Designing an antibody Fv against MurR

The target is the HTH rpiR-type domain of the HTH-type transcriptional regulator MurR from Escherichia coli.

Target sequence, whose residues carry no prefix: MLYLTKISNAGSEFTENEQKIADFLQANVSELQSVSSRQMAKQLGISQSSIVKFAQKLGAQGFTELRMALIGEYSAS

Starting Fv, with heavy (H:) and light (L:) chains each numbered sequentially: VH: QVQLVQSGAEVKKPGASVKVSCKASGYTSDLDSYHWVRQAPGQGLEWMGYIDRVEDEIKYNEKFRGKATMTSDTSASTAYMELSSLRSDDTAVYYCARTDDKHDIMDYWGQGTTVTVSS VL: DIVMTQSPSTLSASVGDRVTITCKASQDVRKYLAWYQQKPGKAPKLLISDASTLQSGVPSRFSGSGSGTEFTLTISSLQPDDFATYFCQQNWFDPWTFGQGTKLEIK

A model of the two together, with the target as the first chain:
């Protein structure tokens, strides 16, 4: 299952912080190449580890893997 | 509470290399990231890059790509920076500093390691 | 790279004075600006993060303000321990960059 689909399907199961991450990713997929997890954490007011844990919840090793996968999925659509 | 203890001063000839260590102790975490900052004599501060263990990633300031190589030994709570092909303008104090996974700020600094490159 | 420009480069002041150091960023760095104090032969010490957040153990006479491209560090009543060099640093864009420093000297 594509990560974008997983994010859309799991929305009701996300915590408040996970929803912030999900919303950010869905709104900014086209620009993720230029966004670091450090910048995302700062903008959302959450820890980097929360972003890593979110990626792992979706089945990625960490945010770097999730980001690359999302970029690929967006480009193929 | 966090302490960063760096290796001692080094005197090197041009063309040599040097490896500086930064050992962390106290309330440290495997999620801490380690940054390197240099200060040439009488000059300001320059950020060189970091090892970000949360992302399992190393990021270099492009100015130092190819000059600096950053590594870590998590089991020893130690970060390393190696400088290669030393030139006289690499003479500086090299600081390590840490950030935690919650804040992207260099809140604890090592004492600095003076590297002097002279012929 | 984001250029951080401090003013003044050198500031002479007396104990008890109110001093203000400014830092301008060449681009919008939001609130992601830190202030450091450095004494000769010592590592920098973090004073303020996120433009205005005072670090634990830093005296309350230090304060920071600003966002975007213009920031200030204020010492409300200068003490003998405050004579040092001060650096601003942005941590929004890679590479992280420092201002050139402001040397605060006794008058």
């Amino acid at each position: 299952m594509l990560y974008l689909t997983k994010i859309s399907n799991a929305g009701s199961e996300f915590t408040e912080n996970e929803q912030k991450i999900a919303d950010f990713l869905q709104a900014n997929v086209s620009e993720l190449q230029s966004v670091s997890s450090r910048q995302m954490a700062k903008q959302l007011g959450i820890s980097q580890s929360s972003i890593v844990k979110f990626a792992q919840k979706l089945g990625a090793q960490g945010f770097t893997e999730l980001r690359m996968a999302l970029i690929g999925e967006y480009s193929a659509s | 509470q966090v302490q960063l203890v760096q290796s001692g001063a080094e005197v090197k000839k041009p063309g040599a290399s040097v490896k500086v260590s930064c050992k962390a102790s106290g309330y440290t975490s495997d999620l801490d990231s380690y940054h390197w900052v240099r200060q040439a004599p009488g000059q300001g501060l320059e950020w060189m890059g970091y090892i970000d263990r949360v992302e399992d990633e190393i990021k270099y300031n492009e100015k130092f790509r190819g000059k600096a190589t950053m590594t870590s030994d998590t089991s020893a709570s130690t970060a390393y920076m190696e400088l290669s092909s030393l030139r006289s303008d690499d003479t500086a104090v090299y600081y390590c500093a840490r950030t935690d996974d919650k804040h992207d700020i260099m809140d604890y600094w090592g004492q600095g390691t003076t590297v002097t490159v002279s012929s | 790279d984001i250029v951080m420009t401090q003013s003044p480069s050198t500031l002479s002041a007396s104990v008890g004075d109110r001093v203000t150091i400014t830092c301008k960023a060449s681009q919008d760095v939001r609130k992601y600006l830190a202030w450091y104090q450095q004494k000769p032969g010592k590592a920098p010490k973090l004073l303020i993060s996120d433009a205005s957040t005072l670090q634990s153990g830093v005296p309350s006479r230090f304060s920071g303000s600003g966002s975007g491209t213009e920031f200030t560090l204020t010492i409300s009543s200068l003490q003998p321990d405050d004579f040092a060099t001060y650096f601003c640093q942005q941590n929004w864009f890679d590479p992280w960059t420092f201002g050139q420093g402001t040397k605060l000297e006794i008058k």

Every structure and outcome here comes from computation, not from measurement.

Problem: H:Glu55 hydrogen-bonds to Ser37 and Thr64, while L:Trp92 rests against Gln39 and Lys42. What does H:p.Glu55Leu/L:p.Trp92Tyr do to the starting design, our first parent?

Solution: The pair is predicted to be tolerated, and the parent stays. The binder shifts, with leucine against Gln48 and tyrosine against Lys42. New contacts, including H:Asp56 with Thr64, may offset the lost ones.

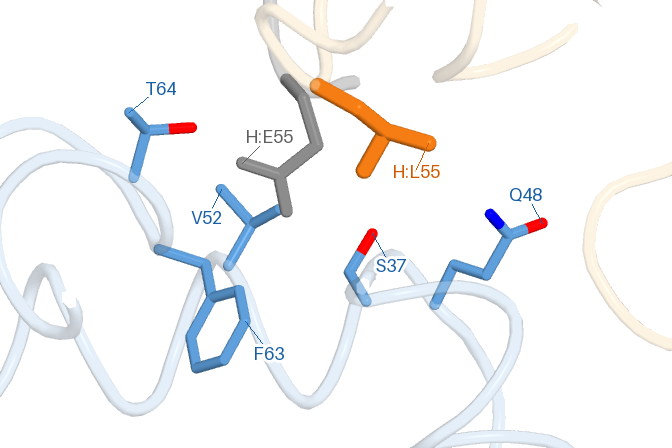
H:p.Glu55Leu near Ser37, Gln48 and Thr64, with the old side chain gray, the new one orange and target residues blue. Only one of the repeated predictions is pictured each time, with dashes for its possible hydrogen bonds; a bond that most other predictions lack is treated as absent in the text.

Problem: Besides the bonds of H:Glu55, H:Asp101 hydrogen-bonds to Gln48 and Ser49, and the L:Asn91 backbone to Lys42. How does H:p.Glu55His/H:p.Asp101Tyr/L:p.Asn91Gly fare?

Solution: It ranks worse and is dropped. The binder cannot be placed reliably, so contacts offer no explanation, though bulky tyrosine may suit the small aspartate's site poorly.

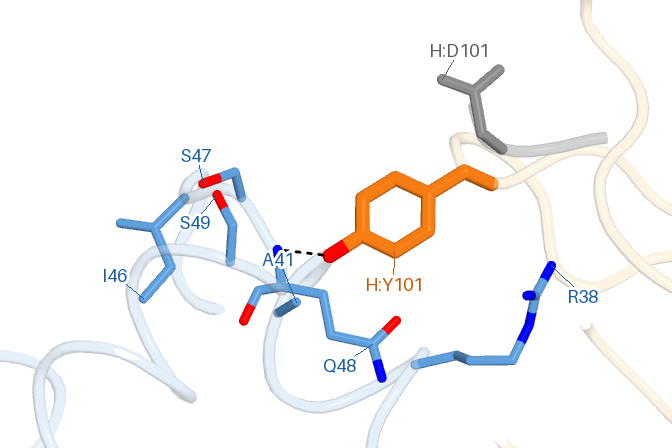
H:p.Asp101Tyr near Ser47, Gln48 and Ser49, with the old binder laid onto the new pose.

Problem: H:Asp52 hydrogen-bonds to Gln48, L:Asn91 meets Lys42, and L:Trp92 covers Gln39 and Lys42. What follows from H:p.Asp52Thr/L:p.Asn91Asp/L:p.Trp92Ser?

Solution: These mutations are expected to hurt and are not kept. No trustworthy arrangement emerges, leaving the blame unassigned.

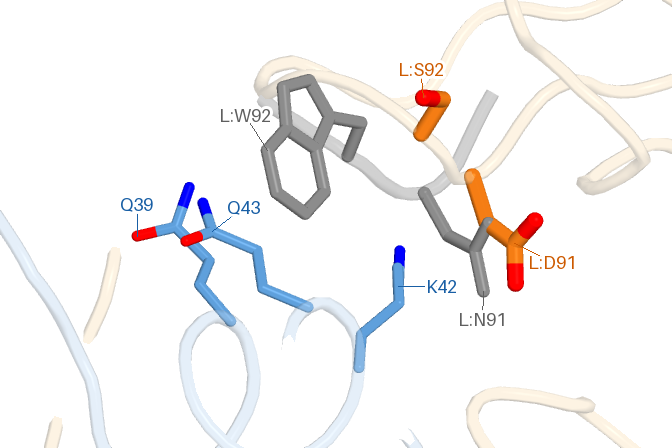
L:p.Asn91Asp/L:p.Trp92Ser beside Gln39, Lys42 and Gln43.

Problem: H:Asp104 forms salt bridges with Arg38 and Lys42, H:Glu55 bonds to Ser37 and Thr64, and L:Trp92 lies on Gln39 and Lys42. What about H:p.Glu55Gly/H:p.Asp104Tyr/L:p.Trp92His?

Solution: The combination is predicted to be damaging, so the parent stands. Its placement is too uncertain to read, but removing an acid from a positive patch is a plausible cost.

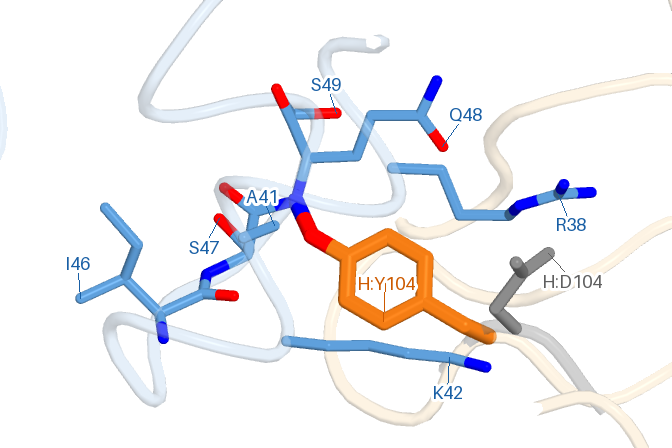
H:p.Asp104Tyr near Arg38, Ala41 and Lys42.

Problem: H:Leu31 only grazes Ser49, and L:Pro95 has no lasting contact with the target. Does H:p.Leu31Lys/L:p.Pro95Thr matter?

Solution: It ranks better and becomes the parent. Lysine still only grazes Ser49, and threonine stays off the target. Elsewhere, L:Trp92 reaches Gln43 and the L:Phe93 backbone bonds to Arg38, while L:Asn91 loses its bond to Lys42. Replacing proline might let CDR-L3 settle differently, but neither mutation is tested alone.

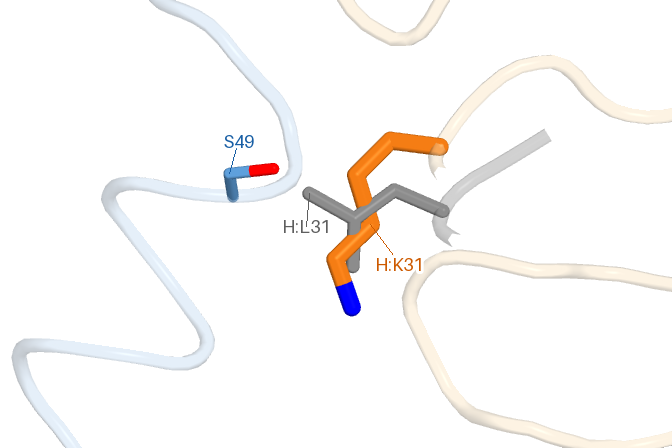
H:p.Leu31Lys beside Ser49.

Problem: H:Val54 sits against Gln48 and Val52, and L:Trp96 against Arg38. How does H:p.Val54Leu/L:p.Trp96Tyr compare?

Solution: It ranks about level with the parent and is not adopted. Leucine contacts Gln48 and Ser49, and both the tyrosine and H:Ser33 hydrogen-bond to Arg38. Losses such as the bond from H:Glu55 to Ser37 may cancel these gains.

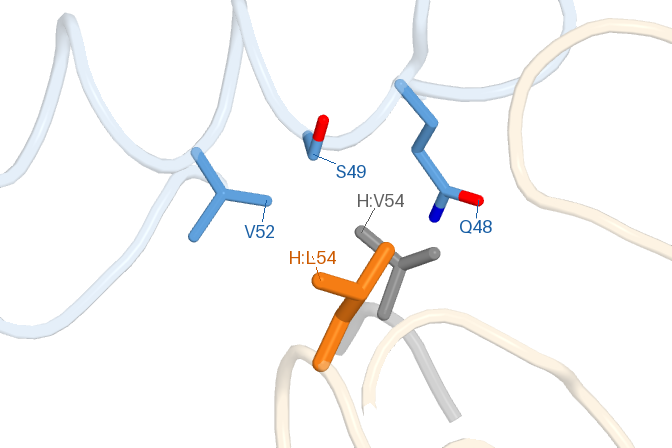
H:p.Val54Leu among Gln48, Ser49 and Val52.

Problem: H:Val54 still touches Gln48 and Val52, while L:Trp96 and the L:Phe93 backbone meet Arg38. What does H:p.Val54Leu/L:p.Phe93Tyr/L:p.Trp96Tyr do?

Solution: This set is predicted to be advantageous, and all three mutations are carried forward. H:Leu54 and L:Tyr96 make the same contacts as in the previous variant, which lacks only L:p.Phe93Tyr. That mutation therefore seems to tip the balance, although its faint contact with Gln39 does not explain why.

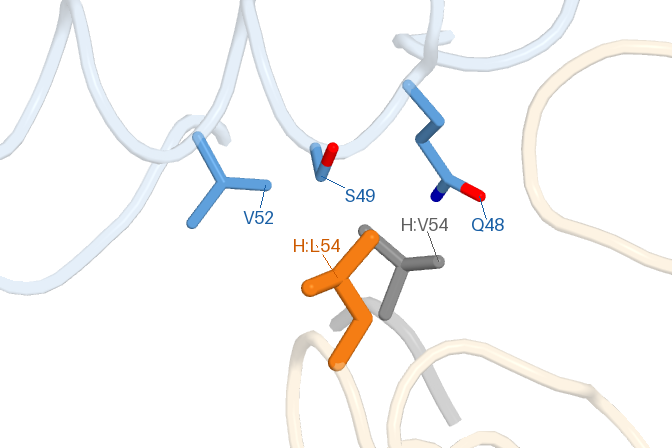
H:p.Val54Leu with Gln48, Ser49 and Val52.

Problem: H:Leu54, in CDR-H2, now leans on Gln48 and Ser49. What happens on reverting it with H:p.Leu54Val?

Solution: The reversion ranks worse, so leucine stays. Valine touches both residues and Val52 too, but H:Glu55 loses its bond to the Phe63 backbone and H:Asp104 its packing against Lys42. The longer leucine may position other residues better in this parent.

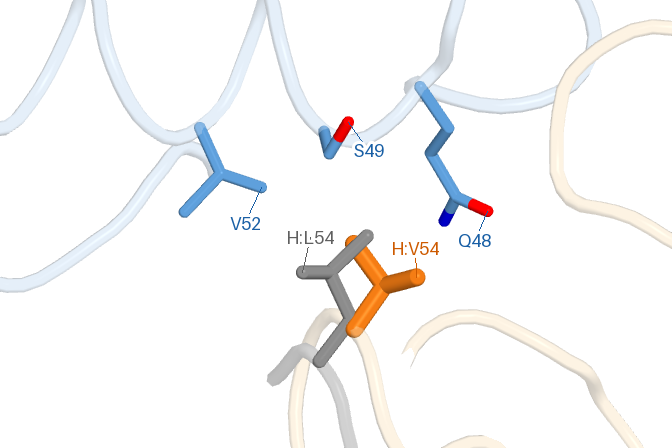
H:p.Leu54Val among Gln48, Ser49 and Val52.

Problem: In CDR-L3, the L:Asn91 backbone bonds to Lys42, and L:Trp92 spreads across Gln39, Lys42 and Gln43. How does L:p.Asn91Gln/L:p.Trp92Ser fare?

Solution: It is predicted to be very harmful and is discarded. Both positions keep their backbone hydrogen bonds, but the packing at L:92 disappears. Serine is probably too small to cover this helix face as a broad ring does.

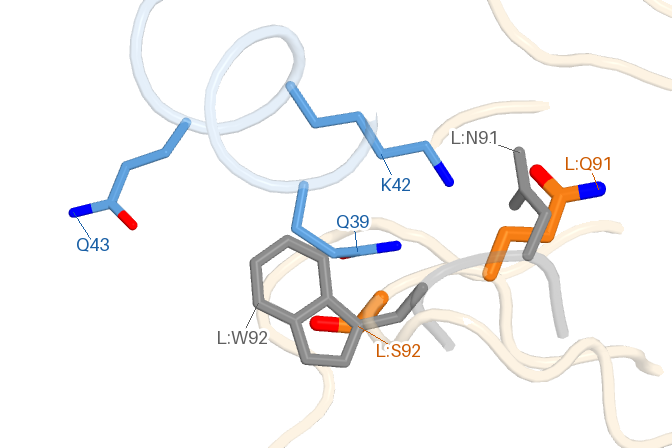
L:p.Asn91Gln/L:p.Trp92Ser beside Gln39, Lys42 and Gln43.

Problem: L:Tyr32, in CDR-L1, lies along Lys42 and hydrogen-bonds to its backbone. What comes of placing an acid there with L:p.Tyr32Glu?

Solution: The mutation is expected to hurt badly, and tyrosine is retained. Glutamate finds no stable contact despite the nearby positive charge. This site apparently needs a ring against the lysine's hydrocarbon stem and a hydroxyl for its backbone.

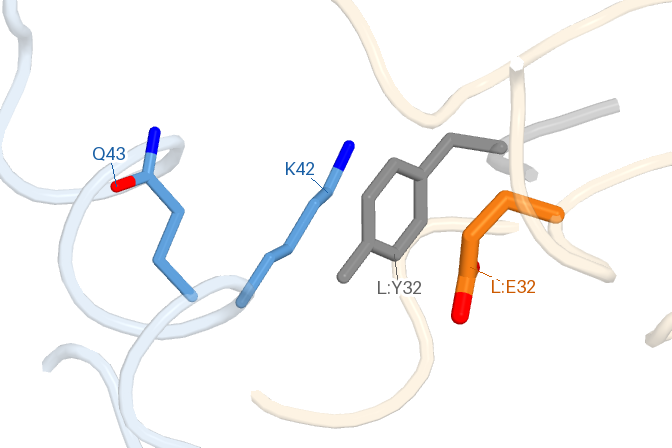
L:p.Tyr32Glu beside Lys42 and Gln43.

Problem: H:Lys102 rests on Ser47, and L:Trp92 on Gln39, Lys42 and Gln43. What is the effect of H:p.Lys102Asn/L:p.Trp92Ser?

Solution: The variant ranks far worse and is set aside. Asparagine merely brushes Ser47, and serine hardly reaches Lys42. Loss of the indole ring is again the likely cause, although the heavy-chain mutation may contribute.

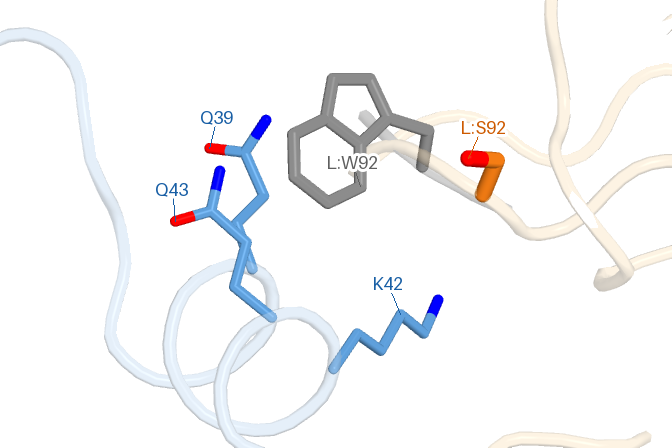
L:p.Trp92Ser near Gln39, Lys42 and Gln43.

Problem: H:Lys31 touches Ser49 and sits near the similarly charged Lys53, while H:Leu54 meets Gln48 and Ser49. Where does H:p.Lys31Phe/H:p.Leu54Val land?

Solution: It is predicted to be harmless but brings no gain, so the parent remains. Phenylalanine keeps the Ser49 contact, and valine keeps Gln48. Since valine alone ranks worse, phenylalanine seems to compensate, perhaps by removing the repulsion with Lys53.

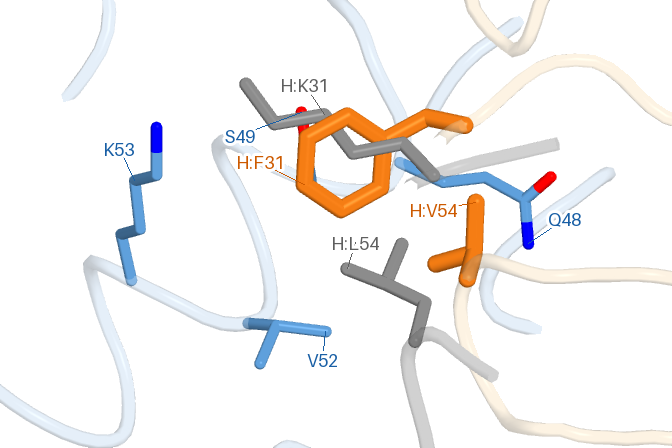
H:p.Lys31Phe/H:p.Leu54Val near Gln48, Ser49, Val52 and Lys53.

Problem: H:Ser33 hydrogen-bonds to Arg38, H:Asp101 to Gln48 and Ser49, and L:Asp94 to Ser36 while also touching Arg38. What does H:p.Ser33Asp/H:p.Asp101Leu/L:p.Asp94Gln bring?

Solution: The set is predicted to be severely damaging and is rejected. The binder moves, with H:Asp33 forming a salt bridge to Arg38 and L:Gln94 reaching Ser34, Val35, Ser36 and Arg67. Leucine makes none of the hydrogen bonds of H:Asp101, a loss that may outweigh those additions.

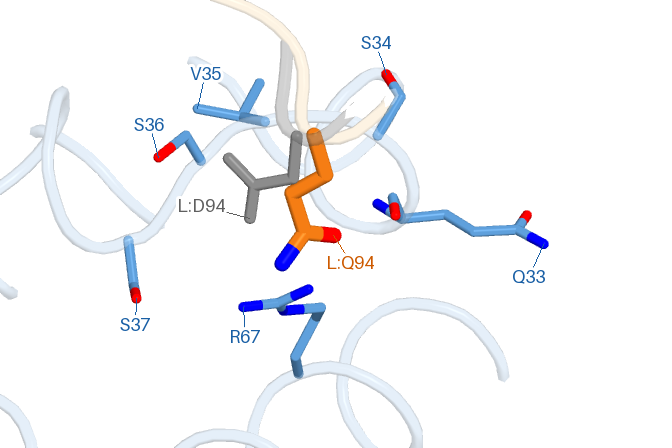
L:p.Asp94Gln near Ser34, Val35, Ser36 and Arg67, with the old binder laid onto the new pose.

Problem: L:Trp92 covers Gln39, Lys42 and Gln43, and L:Tyr96 hydrogen-bonds to Arg38. How does L:p.Trp92His/L:p.Tyr96Asp compare?

Solution: It ranks worse, leaving the parent in place. Aspartate gains a salt bridge to Arg38, but H:Ser33 loses its bond there, and histidine only skims Gln39 and Lys42. The charge pair probably cannot make up for the smaller ring.

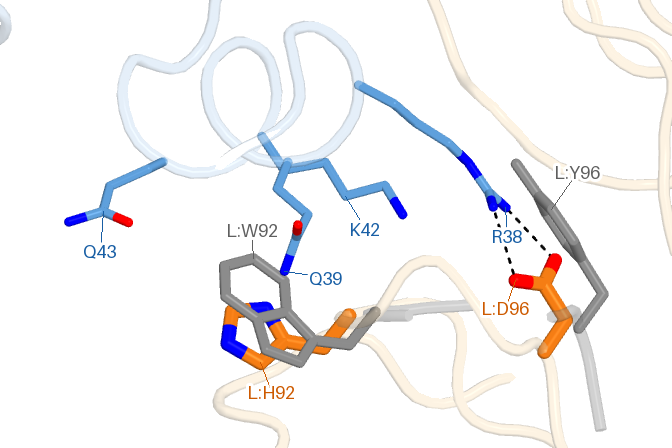
L:p.Trp92His/L:p.Tyr96Asp beside Arg38, Gln39, Lys42 and Gln43.

Problem: H:Ser33, in CDR-H1, hydrogen-bonds to Arg38. What does an extra methyl group do in H:p.Ser33Thr?

Solution: It is predicted to be helpful, and this variant becomes the parent. Threonine keeps the bond, H:Asp52 regains Gln48, and H:Glu55 and H:Asp101 settle against Phe63 and Ser49 respectively, while H:Lys102 eases off Ser47. The branched side chain may steady the loop while preserving the hydroxyl.

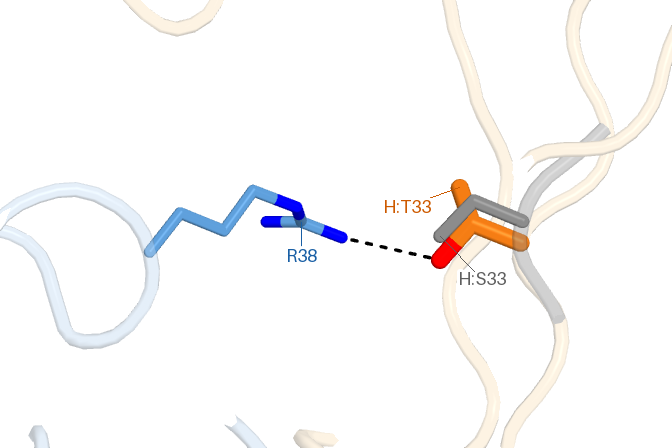
H:p.Ser33Thr beside Arg38.

Problem: H:Asp52 forms a salt bridge with Arg38 and bonds to Gln48, H:Lys102 scarcely meets Ser47, and L:Thr95 has no persistent contact. What results from H:p.Asp52Asn/H:p.Lys102Ile/L:p.Thr95Pro?

Solution: The variant is expected to hurt greatly and is not kept. In a shifted pose, isoleucine lies against Gly45 and Ile46, asparagine and proline make no steady contact, and H:Thr33 loses its bond to Arg38. Neutralizing the aspartate may be responsible, but the other mutations cannot be excluded.

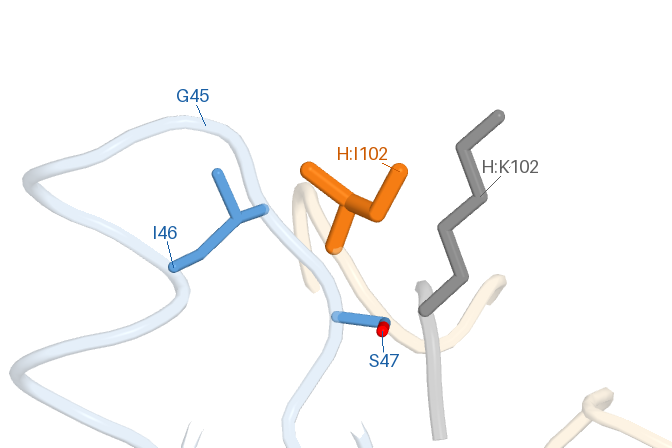
H:p.Lys102Ile near Gly45, Ile46 and Ser47.

The best design carries H:p.Leu31Lys/H:p.Ser33Thr/H:p.Val54Leu and L:p.Phe93Tyr/L:p.Pro95Thr/L:p.Trp96Tyr. It ranks far better than the start, and its interface is predicted with moderate confidence.

Its sequence is: VH: QVQLVQSGAEVKKPGASVKVSCKASGYTSDKDTYHWVRQAPGQGLEWMGYIDRLEDEIKYNEKFRGKATMTSDTSASTAYMELSSLRSDDTAVYYCARTDDKHDIMDYWGQGTTVTVSS VL: DIVMTQSPSTLSASVGDRVTITCKASQDVRKYLAWYQQKPGKAPKLLISDASTLQSGVPSRFSGSGSGTEFTLTISSLQPDDFATYFCQQNWYDTYTFGQGTKLEIK

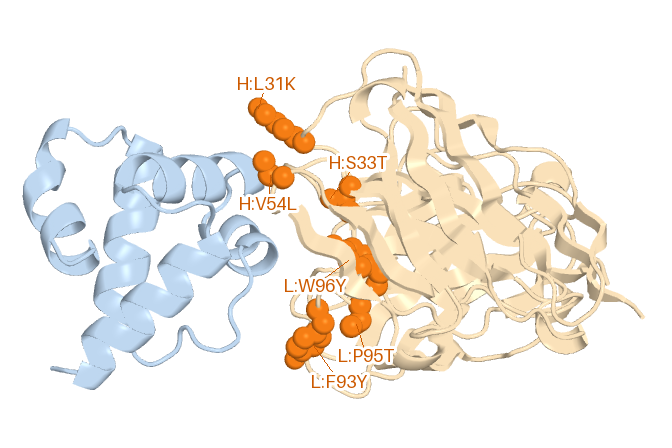
The final complex, with the target pale blue, the binder pale orange and side chains that differ from the start as orange spheres.

The predictions favor a binder that meets Arg38 with acids at H:52, H:104 and L:94 and with hydroxyls from H:Thr33, H:Tyr50 and L:Tyr96. Lys42 calls for both the charge of H:Asp104 and aromatic cover from L:Tyr32 and L:Trp92, though tyrosine at L:92 is tolerated in one pairing. Around Gln48 and Ser49, the predictions favor the hydrogen bonds of H:Asp101 and, when H:31 is lysine, leucine at H:54. L:Tyr93, and possibly L:Thr95, appear to help despite little direct contact.

The predictions disfavor glutamate at L:32, combinations that shrink L:92 to serine or histidine, and combinations that remove the acids at H:52, H:101 or H:104. A new salt bridge is not expected to rescue a variant that gives up established packing or hydrogen bonds.